User: The target is a DUF861 domain-containing protein from a Methylococcales bacterium: MSKITIEHNPSEERLNELGVSSWEIWEKEISKFPIDFDETECAYVLDGEILVTPKGEEPVRIVAGDLVSFHAGLDSQWEVVKPLRKHYSYAFPNGI
The starting binder is a nanobody: EVQLVESGGGLVQAGGSLRLSCVASGITSGLKSMAWYRQPPGNERDWVATIQLDITRYADSVKGRFTVSRDNAKNTLYLQMNSLEPEDTATYYCWDRHNLIWGQGTLVTVSS

A model of the two together, with the target as the first chain:
């Protein structure tokens, strides 16, 4: 089962209900690095593009407008393909 | 360049308390999403606590005994550890989720 769930282009109403505009912002330049998630992170991508490859699985492409849960237990390799800007939150331990 | 330095570790008797500090340098926007982890001798690193904005979360094994907090004026993350048990013996690390930087660790030893 995938440890990454994506909701493409959620409505403004849904983003408002989740409080996404109040979440912290993270930015990252073009780069490659590992990230292991011991906690579920929920993110909404404002700009950019990443490839996230779970250990032993196919890469997952994530772009602007994606609302993503990186579930606890995910060990992954990230490639930032276009400079990334995203909201992120740890307030949802089971994902959205 | 961001650096994290933990301190406050040491030897303490079971039932005792310690307060760990993690001082961040090179931070220009204050502390963001931060966490405490611990690595017991000979074991993998385990999540302990997270703080983001005003949200705190704790591993079940420390809930009710440990409190994470921060002072952004001092760029310092704290872990108050009460009712310590020998099983809490570990090297404690702070993790800056925002900058993807680990601290060097501070050793806590809890003796019976």
């Amino acid at each position: 089962m995938s440890k990454i769930t994506i909701e493409h282009n959620p409505s403004e109403e849904r983003l408002n209900e989740l409080g996404v505009s109040s979440w912290e912002i993270w930015e990252k330049e073009i780069s490659k690095f590992p990230i292991d998630f011991d906690e579920t992170e929920c993110a909404y991508v404002l700009d950019g593009e990443i490839l996230v490859t779970p250990k032993g699985e196919e890469p997952v492409r994530i772009v602007a407008g994606d609302l993503v849960s990186f579930h606890a237990g995910l060990d992954s390799q990230w490639e930032v393909v276009k400079p990334l800007r995203k909201h992120y939150s740890y307030a949802f331990p089971n994902g959205i | 360049e961001v650096q994290l330095v933990e301190s406050g570790g040491g030897l303490v008797q079971a039932g005792g308390s310690l307060r760990l500090s993690c001082v961040a340098s090179g931070i220009t926007s204050g502390l963001k999403s931060m966490a405490w982890y611990r690595q017991p001798p000979g074991n993998e690193r385990d999540w302990v606590a997270t703080i983001q904005l005003d949200i705190t979360r704790y591993a079940d094994s420390v809930k009710g005994r440990f409190t994470v907090s921060r002072d952004n004026a001092k760029n310092t993350l704290y872990l108050q550890m009460n009712s310590l048990e020998p099983e809490d013996t570990a090297t404690y690390y702070c993790w800056d989720r925002h900058n993807l930087i680990w601290g060097q660790g501070t050793l806590v030893t809890v003796s019976s």
How does it sit on the target?

Advisor: CDR1 and CDR2 lie against a strand bearing target Glu24, while CDR3 meets target Trp26, Tyr88 and Tyr90. Framework and CDR2 residues gather around an acidic target loop containing Asp38 and Glu39. Numbering runs sequentially along each chain, not by an antibody scheme. None of these binders has been made or assayed, so all structures and binding effects are predictions.

User: What does the first step, R97H in CDR3, do?

Advisor: It is predicted to weaken binding. Binder Arg97 rests against target Tyr90 and hydrogen-bonds to it. Histidine is shorter and usually neutral, but this variant cannot be placed reliably, so its contacts are unknown.

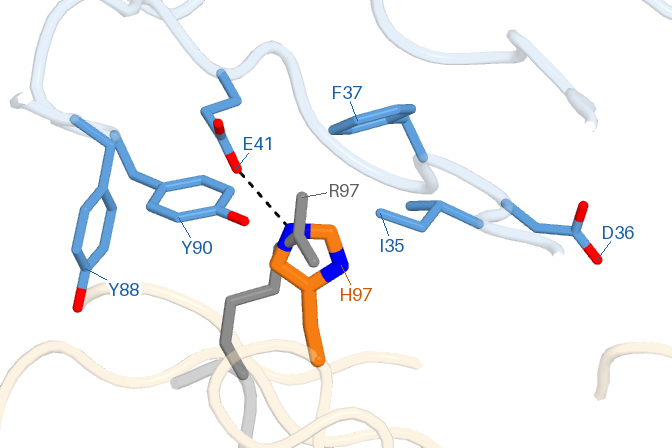
R97H is shown with the old side chain in gray, the new one in orange, and target residues including Glu41, Tyr88 and Tyr90 in blue. Here and below, any dashes link polar atoms that lie close in one sampled model; the description keeps to bonds found in a majority of the models.

User: What about I55G in CDR2?

Advisor: Affinity is expected to fall. Binder Ile55 makes a nonpolar contact with Ala91 in a target loop. The variant's placement is uncertain, but glycine has no side chain to supply that contact.

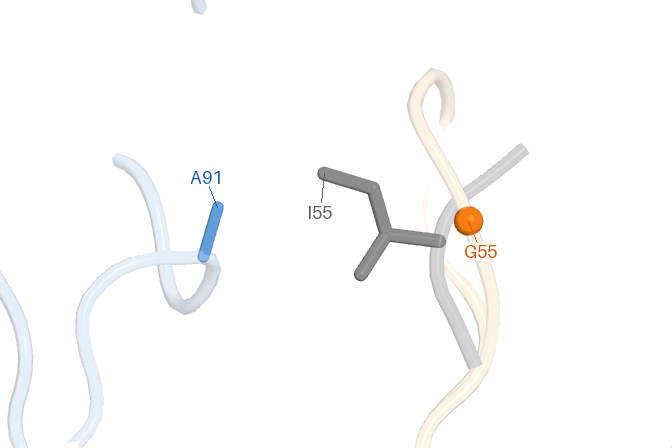
I55G is shown beside target Ala91.

User: And K32R in CDR1?

Advisor: Predicted binding is essentially unchanged. Arginine leans on target Glu24 just as lysine does, so either long, positive side chain seems to serve. The binder keeps Lys32.

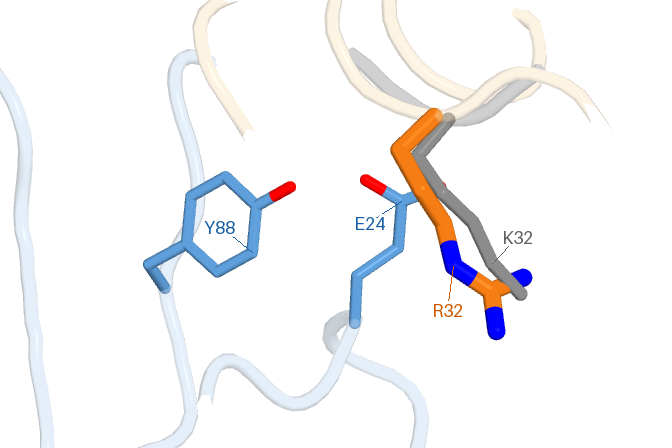
K32R is shown with target Glu24 and Tyr88.

User: How does R57W in CDR2 fare?

Advisor: This mutation is expected to reduce affinity. Binder Arg57 forms a salt bridge with target Glu39, which an uncharged indole cannot reproduce. No dependable pose emerges to show what tryptophan does instead.

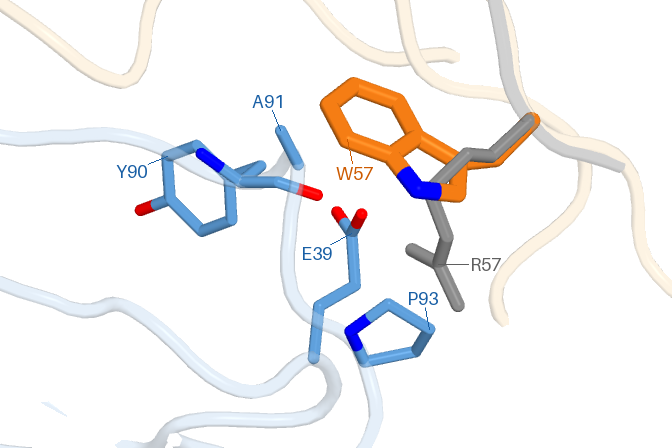
R57W is laid onto the earlier design's pose, near target Glu39, Tyr90, Ala91 and Pro93.

User: And R57H at the same position?

Advisor: Weaker binding is predicted here too, again without a clear pose. Histidine and tryptophan both lack arginine's flexible reach and steady positive charge, which suggests that the pairing with target Glu39 matters.

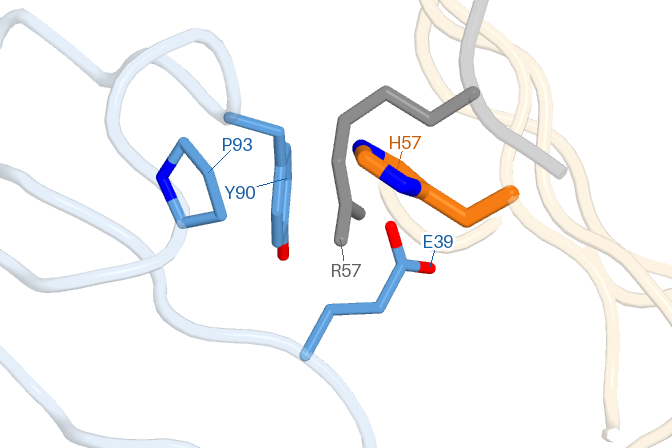
R57H is shown with target Glu39, Tyr90 and Pro93.

User: What happens with Q52N in CDR2?

Advisor: It is predicted to weaken binding. Binder Gln52 hydrogen-bonds to target Glu24 and to the backbone of target Tyr88 and Tyr90. Asparagine keeps the amide but is one carbon shorter, perhaps too short to span those partners, though the modelled complex is too uncertain to tell.

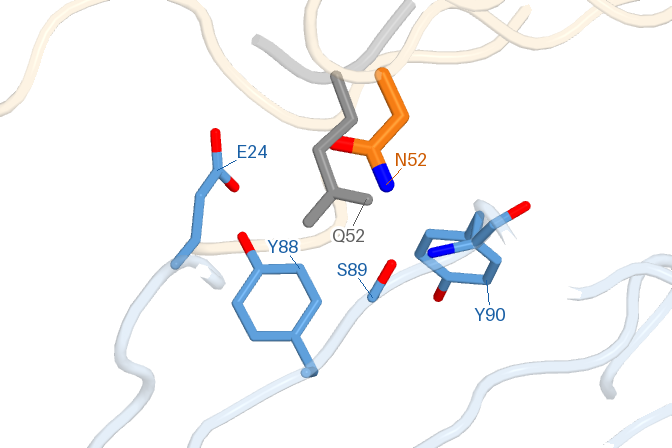
Q52N is shown among target Glu24, Tyr88, Ser89 and Tyr90.

User: What about H98L in CDR3?

Advisor: Reduced affinity is expected, so the starting sequence remains the best design so far. Binder His98 lies against target Trp26, makes a backbone hydrogen bond to it, and also hydrogen-bonds to target Tyr88. The leucine variant has no trustworthy placement, but losing a flat, polar ring is a plausible cost.

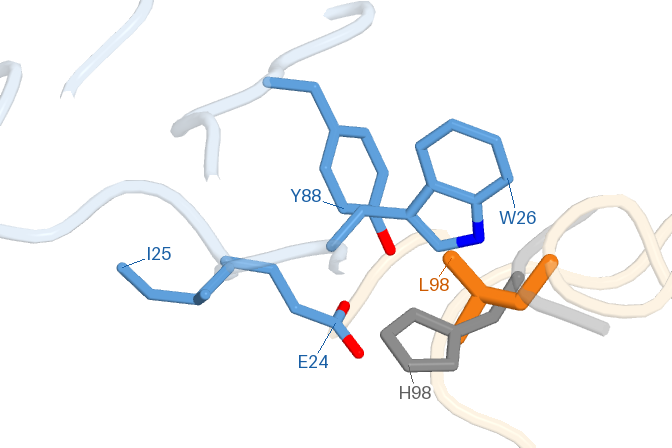
H98L is shown with target Glu24, Ile25, Trp26 and Tyr88.

User: What does S33A in CDR1 do?

Advisor: It is predicted to strengthen binding greatly, and the variant becomes the best design so far. Like serine, binder Ala33 makes a backbone hydrogen bond to target Glu24 and touches target Tyr88. Elsewhere, binder Arg97 loses its hydrogen bond to target Tyr90, and binder Leu100 leaves target Trp26 and Phe33. These contacts do not explain the gain. Possibly a methyl group suits the aromatic surroundings better than a hydroxyl that must shed water.

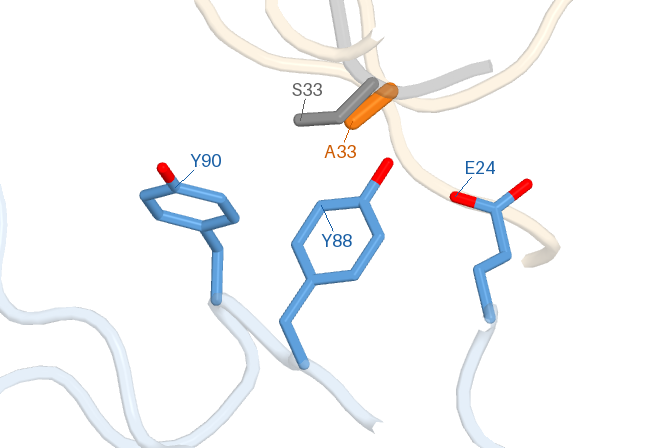
S33A is shown with target Glu24, Tyr88 and Tyr90.

User: With Ala33 carried forward, how does Q52V do?

Advisor: A large drop in affinity is expected. Valine's side chain cannot make glutamine's hydrogen bonds to target Glu24 or the target backbone, and the variant finds no convincing pose. Together with Q52N, this suggests that the position needs both length and polarity.

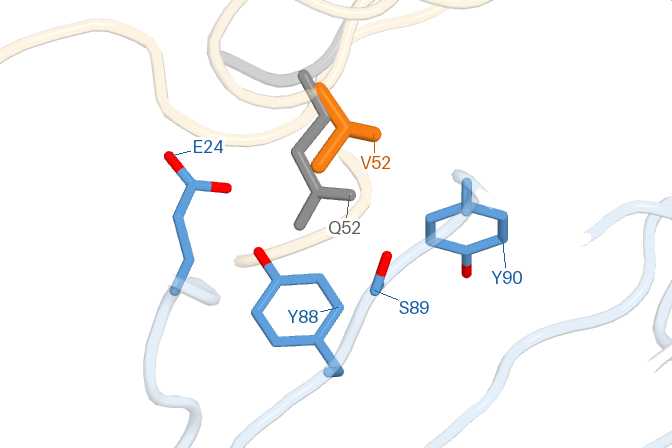
Q52V is overlaid on the earlier design's pose, with target Glu24, Tyr88, Ser89 and Tyr90.

User: And R57E?

Advisor: It is predicted to weaken binding sharply. The binder's salt bridge partner for target Glu39 becomes a like charge. Repulsion is a reasonable inference, although the new geometry is unresolved.

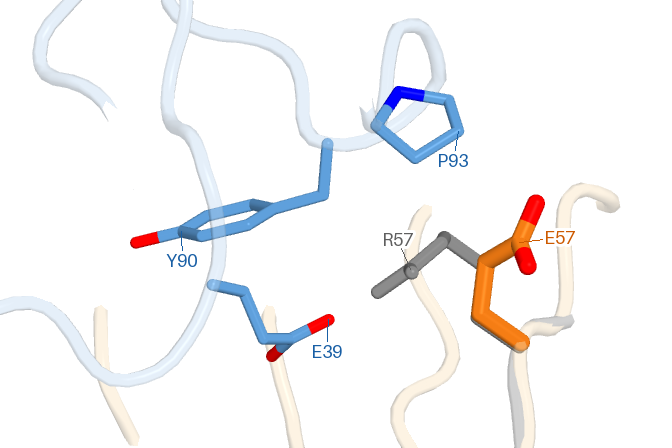
R57E is overlaid on the earlier design's pose, near target Glu39, Tyr90 and Pro93.

User: What comes of A33V?

Advisor: Much weaker binding is predicted. Valine touches target Tyr88 and Tyr90 but loses the backbone hydrogen bond to target Glu24, and binder Gln52 no longer presses against that glutamate. Binder Arg97 switches its salt bridge from target Glu39 to Glu41, ending up near the like charge of target Lys86. The branched side chain seems too bulky and may shift the whole interface.

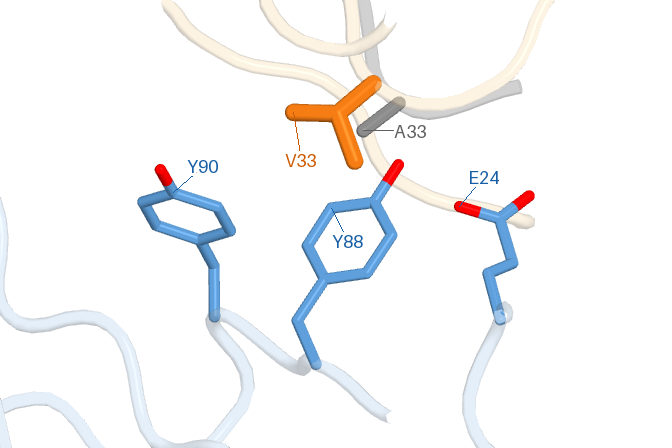
A33V is shown with target Glu24, Tyr88 and Tyr90.

User: What does R97H do on the Ala33 design?

Advisor: Here it is expected to enhance affinity greatly, and it joins S33A in the best design so far. Binder Arg97's salt bridge to target Glu39 gives way to His97 hydrogen bonds with target Glu39 and Tyr90, while packing against Tyr90 persists. Binder Tyr37 moves its hydrogen bond from target Asp38 to Glu39. Binder Arg57 also gains a hydrogen bond to the backbone of target Tyr90 and contact with target Ala91.

The same mutation is unfavorable with Ser33, so its benefit depends on position 33. Perhaps alanine lets the compact ring settle against the target.

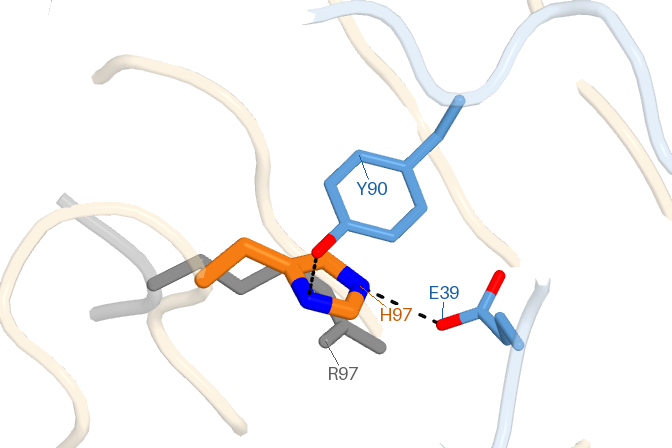
R97H is shown with target Glu39 and Tyr90.

User: How about T50I in CDR2?

Advisor: This step is predicted to weaken binding substantially. Binder Thr50 hydrogen-bonds to target Glu39, whereas isoleucine has no hydroxyl and rests on target Tyr90 instead. Binder Tyr37 and Trp47 also lose their hydrogen bonds to that glutamate, so the nonpolar side chain appears to disrupt a shared polar network.

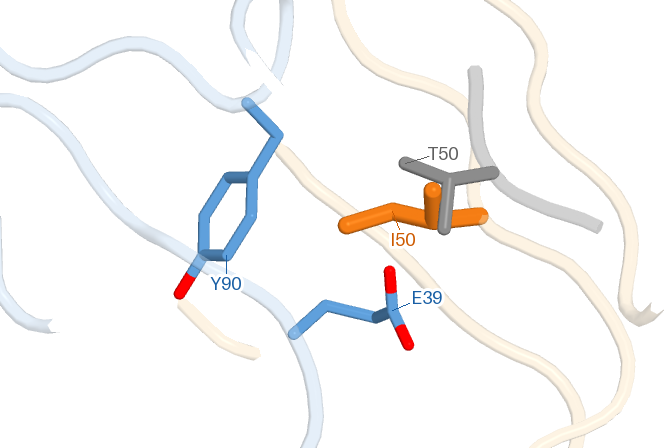
T50I is shown beside target Glu39 and Tyr90.

User: And H98P?

Advisor: Expected affinity falls steeply. Proline keeps the backbone hydrogen bond to target Trp26, but loses histidine's packing against target Trp26 and Tyr88 and its hydrogen bond to Tyr88. Binder Tyr37 and Arg57 also give up the contacts gained with His97. The backbone bond alone seems insufficient.

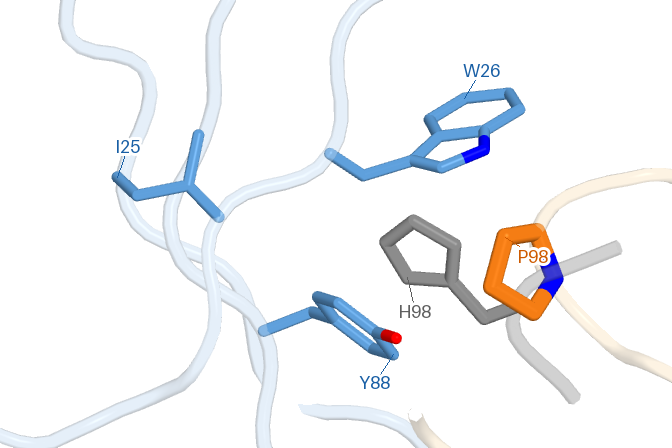
H98P is shown with target Ile25, Trp26 and Tyr88.

User: What does L53G in CDR2 do?

Advisor: It is expected to reduce affinity. Binder Leu53 sits against target Glu24, which glycine only grazes, and binder His98 loses its packing against target Tyr88. Leucine's bulk probably helps seat this part of the interface.

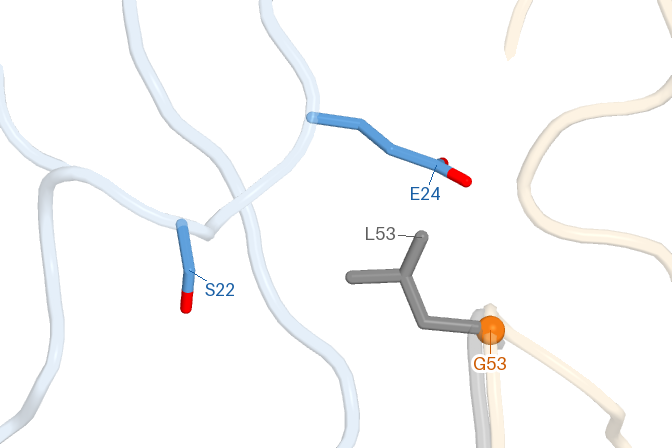
L53G is shown near target Ser22 and Glu24.

User: And A33P?

Advisor: Binding is predicted to weaken greatly. Binder Ala33 nestles against target Tyr88 and Tyr90 while its backbone hydrogen-bonds to target Glu24. Proline adds bulk and removes the backbone NH, either of which could upset that fit, but no reliable structure distinguishes them.

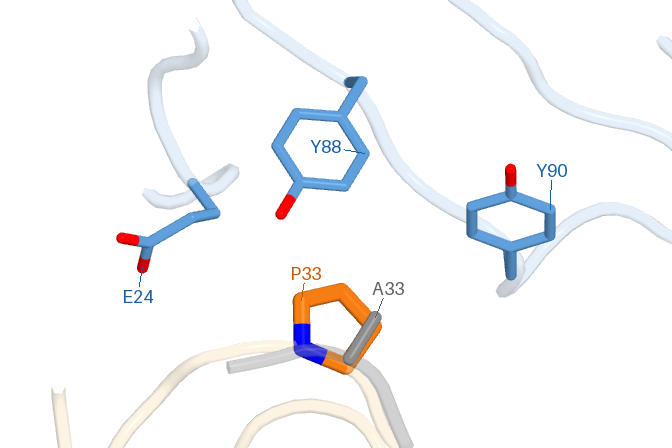
A33P is shown with target Glu24, Tyr88 and Tyr90.

User: Which design is best overall?

Advisor: The S33A/R97H variant, which has a confidently modelled interface and is predicted to bind far more strongly than the start: EVQLVESGGGLVQAGGSLRLSCVASGITSGLKAMAWYRQPPGNERDWVATIQLDITRYADSVKGRFTVSRDNAKNTLYLQMNSLEPEDTATYYCWDHHNLIWGQGTLVTVSS

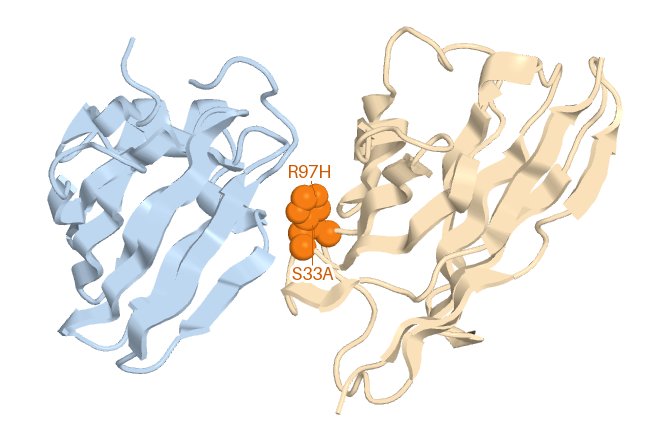
The whole final complex is shown with the target in pale blue, the binder in pale orange, and the S33A/R97H side chains as orange spheres.

User: What does this target want from a binder?

Advisor: The predictions favor a polar network around target Glu39, with hydrogen bonds from binder Tyr37, Trp47, Thr50 and His97 and a positive charge from Arg57. Against target Tyr88 and Tyr90, they favor a small, nonpolar alanine at binder position 33 that preserves the backbone bond to target Glu24. Histidine at binder position 97 helps alongside that alanine, but not alongside serine.

They also favor glutamine's long amide at binder position 52, reaching target Glu24 and the target backbone, and histidine's polar ring at 98, meeting target Trp26 and Tyr88. Binder Leu53 and Ile55 supply useful nonpolar bulk, while position 32 accepts lysine or arginine.

The binder changes they disfavor are valine or proline at 33, isoleucine at 50, shorter side chains at 52, glycine at 53 or 55, losing the positive charge at 57, and replacing His98 with leucine or proline.